Researcher: The target is the YcgL domain-containing protein IMCC3135_29700 from Gammaproteobacteria: MQCYIYRSSIKDGLYVYLADEDGLERLPEPLRKQLGIPELSMTLDLQPDRKLGQENTQLVLENLESQGFHVQMPRDVEQLLEQIARNAQNKHQGNTGKD

The starting binder is a nanobody, numbered sequentially along its chain: EVQLVESGGGLVQPGGSLRLSCAASGRTSSIYLMAWYRQAPGKGRELVAGITSGGRIFYADSVKGRFTISRDNAKNTLYLQMNSLRPEDTAVYYCAAIGPVNYNLYNLEEEFKMYWGQGTLVTVSS

Predicted structure:
């Protein structure tokens, strides 16, 4: 599948993968605003066995097929996702006074 | 909307193994992280393991080396392979998913919504 990868001009590390070049206009408005004036970073033929540096190729292909775009978030956001998951723990532990 | 259904719980002897599954349906393309939590009787819910869409994997210290999280993207299914099970692993295990609502990266804590399954019981006893 042909894939167009755009880099945000204002948010370092934010990329959008698109199935076609016209897809930028169809992105959710908050995402479009965070891209600024996006810059085409590369075009590649994305096959299921192709290894991407940061992203899971199969998830990228699924997002391109289901919604027409995939968002590659900055690495600090992935650390935030882990922190969100850890913060969702229930703190009703009955023997600690400091939690 | 995302729906999560856990399965694979049951009774197992100490030292045994069990594989949990979590089938995701609905708007699964919006899922950026999936995780397993557990809640033992009389205790709070605790994180067991998680996996991000980018492939980052993390575990609670208490299960590291014994449990393995994995994901089948084609089936939208999350797995937890539990080996060397101990009585203290007895709990209801919950699947969870985290996904963005609007892609507003300026307010990330409000951007992500968390979805929960109903749980599957694991009992480790002789």

What is the site like?

Modeller: It includes a target helix mixing hydrophobic L80, L81 and I84 with acidic E78 and E82, plus patches around K11, P30, L59 and M73. All structures and binding effects here are computed, with no binder made or tested. The starting nanobody has no reliable pose.

Researcher: What does P100L in CDR3 do?

Modeller: It gives a predicted gain and becomes the incumbent. Leucine rests against target M73, a suitable hydrophobic partner. With no reliable earlier pose, that contact cannot be separated from the effect of removing proline's backbone constraint.

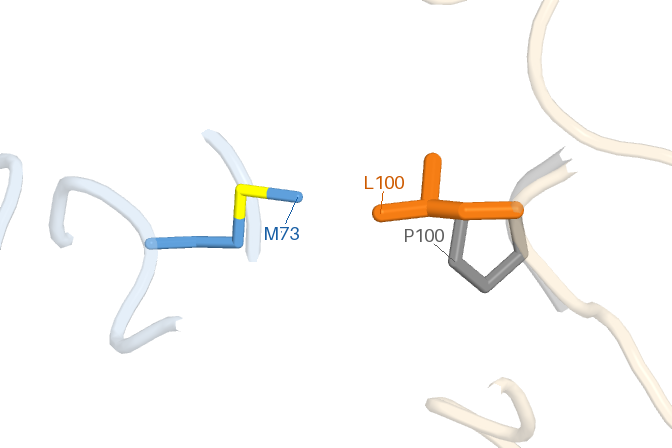
P100L beside target M73, with the old side chain gray, the new one orange and target residues blue. Throughout, dashed lines are the polar contacts of just the one model drawn; some don't hold up in repeat predictions, and the text doesn't count them.

Researcher: And S53L in CDR2?

Modeller: Computed binding is about level, so serine stays. It grazes target N56, L59 and E78, whereas leucine meets V71 in a shifted pose. Binder R56 gains packing on target E78, but binder S29 loses target N63 and Q67, perhaps an even trade.

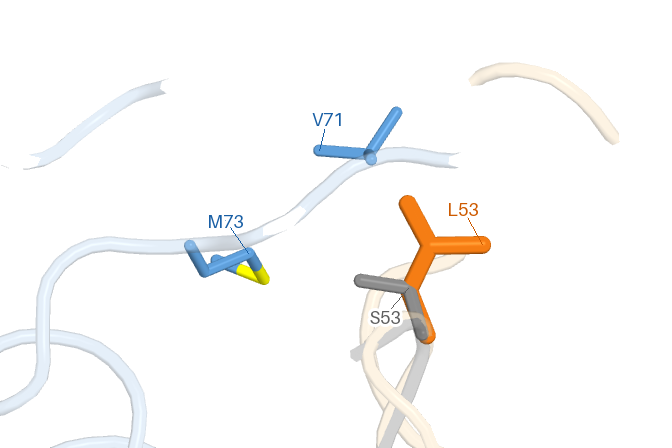
S53L near target V71 and M73, with the old binder laid onto the new pose.

Researcher: What about L105D in CDR3?

Modeller: It is predicted to impair binding. Leucine lies against target K11, L14, Q34 and M73, with a backbone hydrogen bond to Q34. The aspartate variant cannot be placed reliably; a short, charged side chain probably replaces that packing poorly.

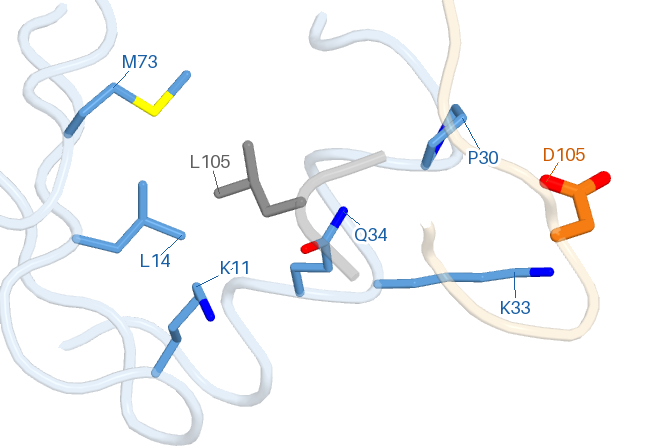
L105D laid onto the earlier pose, near target K11, L14, Q34 and M73.

Researcher: How does Y32G+Y106F fare, in CDR1 and CDR3?

Modeller: Computed binding goes up sharply, and both mutations are kept. Y32 contacts target M73 and L81, while glycine only brushes L81. Position 106 sheds its hydroxyl and moves from target Q34 to I10 and K11. Binder G54 and N73 gain hydrogen bonds to the target backbone at N56 and L59, while binder S29 loses its contacts. The nanobody may seat better, but neither mutation can be credited alone.

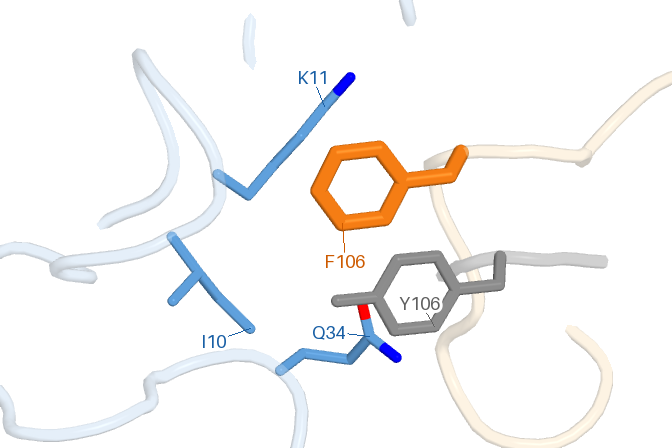
Y106F with target I10, K11 and Q34.

Researcher: What happens with T52M in CDR2?

Modeller: It is predicted to improve binding and joins the incumbent. Threonine touches and hydrogen-bonds to target E78; methionine gives up that bond but stretches across E78, L81 and E82. The broader packing seems to matter more, even as binder L100 leaves target M73.

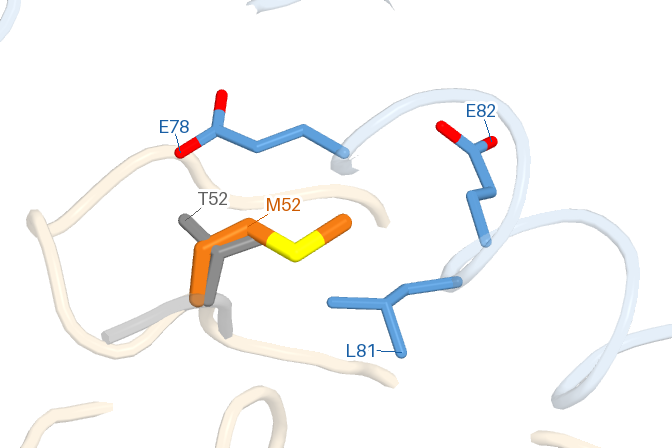
T52M with target E78, L81 and E82.

Researcher: And Y103R in CDR3?

Modeller: That is a large predicted loss. Tyrosine covers target P28, P30 and L31. Arginine keeps only P30 and approaches target K33, probably adding charge repulsion to the loss of hydrophobic contact.

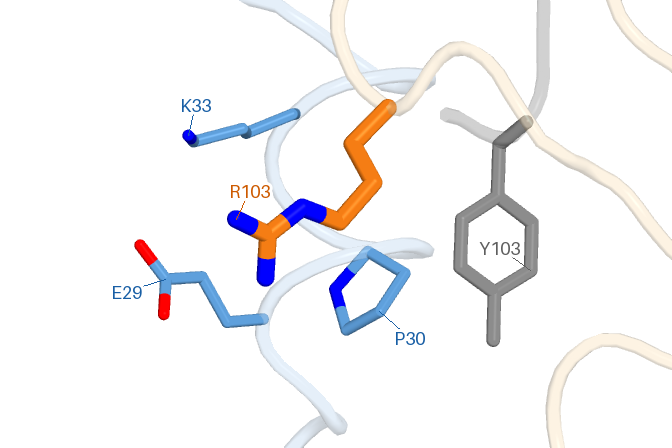
Y103R near target E29, P30 and K33, with the old binder laid onto the new pose.

Researcher: What does G32Q+M52R do?

Modeller: Computed binding goes down steeply. Glutamine packs against target M73 and L81, which glycine hardly reaches. Arginine forms salt bridges with target E78 and E82 but lacks methionine's L81 contact. Meanwhile, binder R56 loses its own bridge to E82 and nears target R75. The binder's arginines may compete, though renewed bulk at 32 could also be responsible.

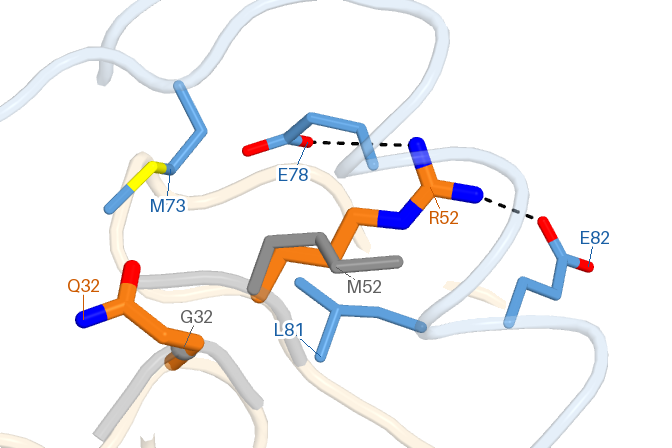
G32Q+M52R with target M73, E78, L81 and E82.

Researcher: How about F58R+Y103M, in CDR2 and CDR3?

Modeller: The pair is predicted to diminish binding. Position 58 swaps packing on target E82 for a salt bridge, but sits near the like charge of target R86. Methionine keeps target P30 and L31 and adds a backbone hydrogen bond to Q34, yet misses P28. Binder R56 again loses its E82 bridge. Either mutation could carry the cost.

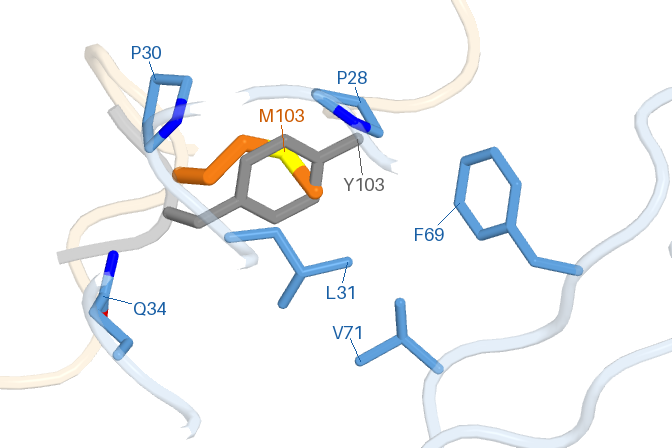
Y103M with target P28, P30, L31 and Q34.

Researcher: And Y103L alone?

Modeller: It brings a predicted loss. Leucine holds target P28 and L31 and gains a backbone hydrogen bond to Q34, but lets go of P30. Each replacement covers only part of this patch, suggesting that tyrosine's broad ring spans it best.

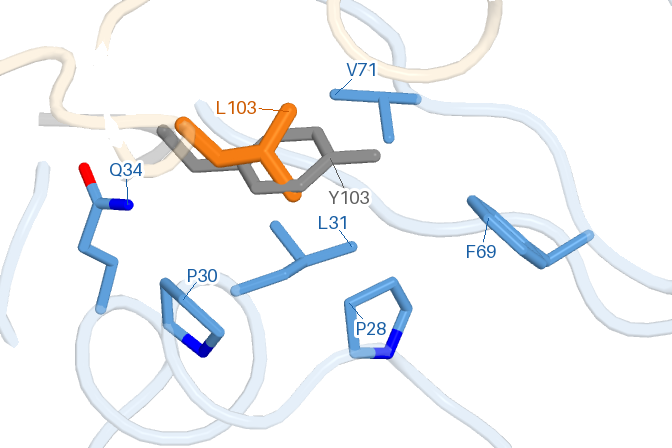
Y103L with target P28, P30, L31 and Q34.

Researcher: What comes of E109P in CDR3?

Modeller: Predicted binding is essentially unchanged, so the incumbent stands. Glutamate leans on target L80 and proline on I84. Binder I98 and L108 lose some packing along that helix, which may offset the new contact.

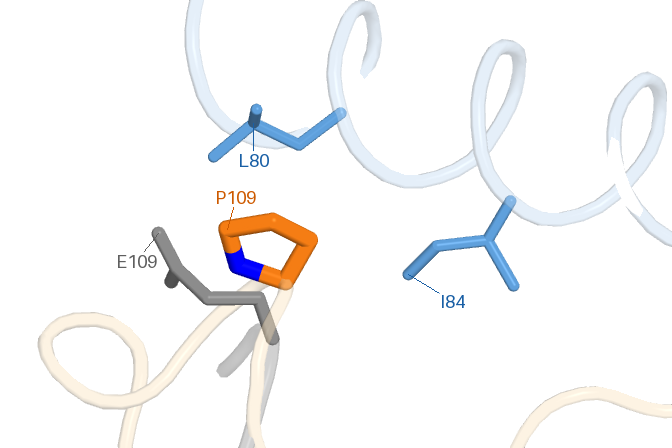
E109P with target L80 and I84.

Researcher: What about M52T+N104D?

Modeller: Computed binding goes down. Threonine recovers its hydrogen bond to target E78 but surrenders L81 and E82. In CDR3, position 104 only skims target Q34 with either side chain. The earlier T52M result points to the reversal as a likely cause, though N104D may contribute.

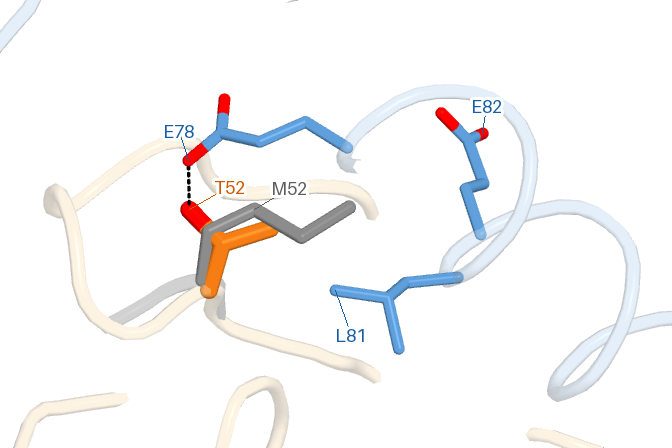
M52T with target E78, L81 and E82.

Researcher: And M52I+L108F?

Modeller: This variant is predicted to impair binding. The shorter, branched isoleucine keeps target E78 and L81 but misses E82. In CDR3, L108 nestles against target L80, L81 and I84, whereas phenylalanine meets V77 and L80. Both positions lose helix contacts, so their shares are unclear.

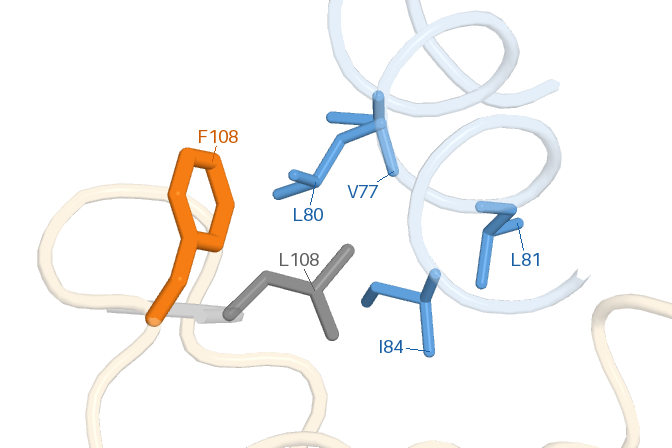
L108F with target V77, L80, L81 and I84.

Researcher: How does S53T fare?

Modeller: Computed binding holds roughly steady, and serine is retained. Both residues lie at the fringe of target L59, H70, V71 and M73, with threonine also skimming N63. The extra methyl group appears to find little to grip.

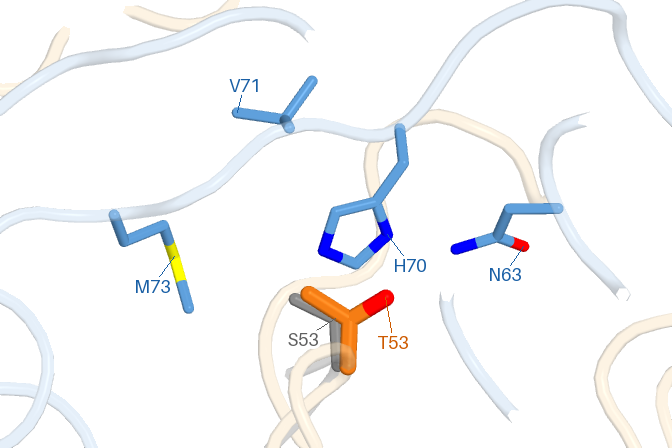
S53T with target N63, H70, V71 and M73.

Researcher: What does S53A+F58P do?

Modeller: It is predicted to diminish binding greatly. Alanine's contacts are faint like serine's, now with target Q54, E55, L59 and E78, and proline scarcely reaches E82, where phenylalanine packs. Binder G54 and R56 lose hydrogen bonds to the target backbone, and binder M52 loses E82. Proline may distort CDR2, but its effect is not isolated.

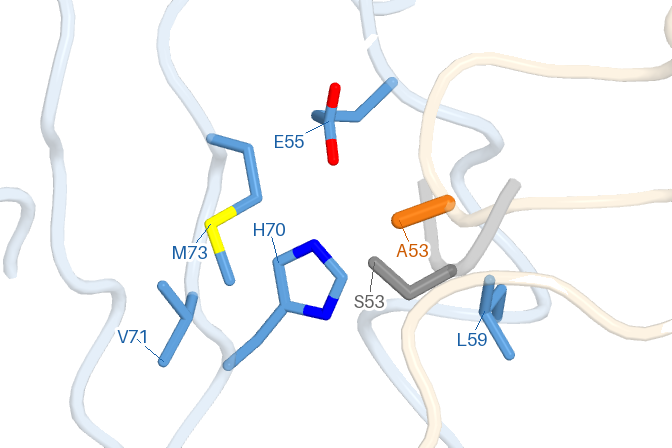
S53A with target E55, L59, H70, V71 and M73.

Researcher: And F58N?

Modeller: The result is a predicted loss. The small, polar asparagine makes only glancing contact with target E82, and binder R56 loses its hydrogen bond to the backbone of target E78. Phenylalanine's ring probably both covers E82 and helps position its neighbours.

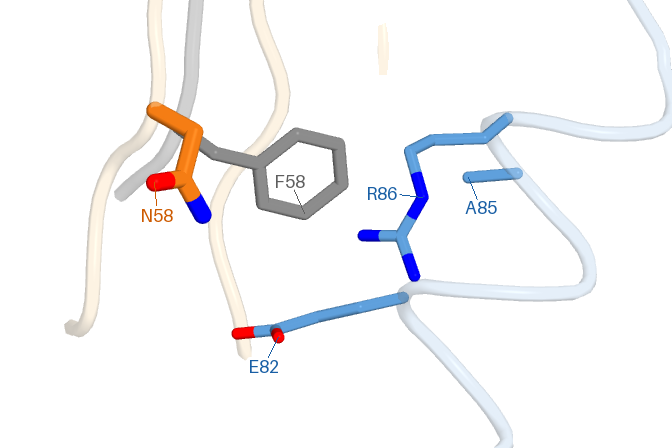
F58N with target E82, A85 and R86.

Researcher: What happens with L108W?

Modeller: Computed binding goes down. Like phenylalanine, tryptophan contacts target V77 and L80 while giving up leucine's L81 and I84. Large rings seem to fit this stretch of helix less well.

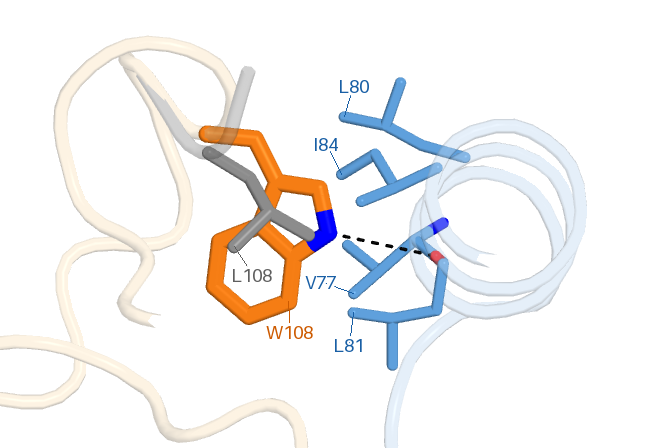
L108W with target V77, L80, L81 and I84.

Researcher: Which design is best overall?

Modeller: The incumbent carrying Y32G+T52M+P100L+Y106F, with a large predicted gain over the start and a confidently modelled interface: EVQLVESGGGLVQPGGSLRLSCAASGRTSSIGLMAWYRQAPGKGRELVAGIMSGGRIFYADSVKGRFTISRDNAKNTLYLQMNSLRPEDTAVYYCAAIGLVNYNLFNLEEEFKMYWGQGTLVTVSS

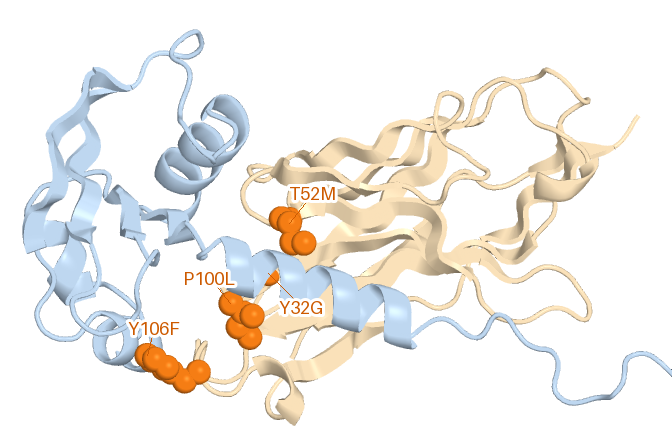
The final complex, with the target pale blue, the binder pale orange and the side chains changed by Y32G+T52M+P100L+Y106F as orange spheres.

Researcher: So what does this target want from a binder?

Modeller: The predictions favor well-fitted hydrophobic packing along the target helix from E78 to A88. That means a long, flexible methionine at binder position 52, phenylalanine at 58 and leucine at 108, supported by L33, I98 and F112. Binder R56 supplies the salt bridges to target E78 and E82.

In CDR3, they favor tyrosine at 103 across target P28, P30 and L31, and leucine at 105 against target K11, L14 and V77. Binder G32 and F106 are favored as a pair, and leucine over proline at 100, although the final contacts do not explain the latter. Binder G54 and framework residues Y37, R45 and N73 add hydrogen bonds to the target backbone.

They disfavor aspartate at 105, arginine or leucine at 103, asparagine at 58 and tryptophan at 108. Variants that include arginine at 52 or 58 also lose predicted binding despite new salt bridges, so weigh any added charge against the packing and existing bridges it may displace.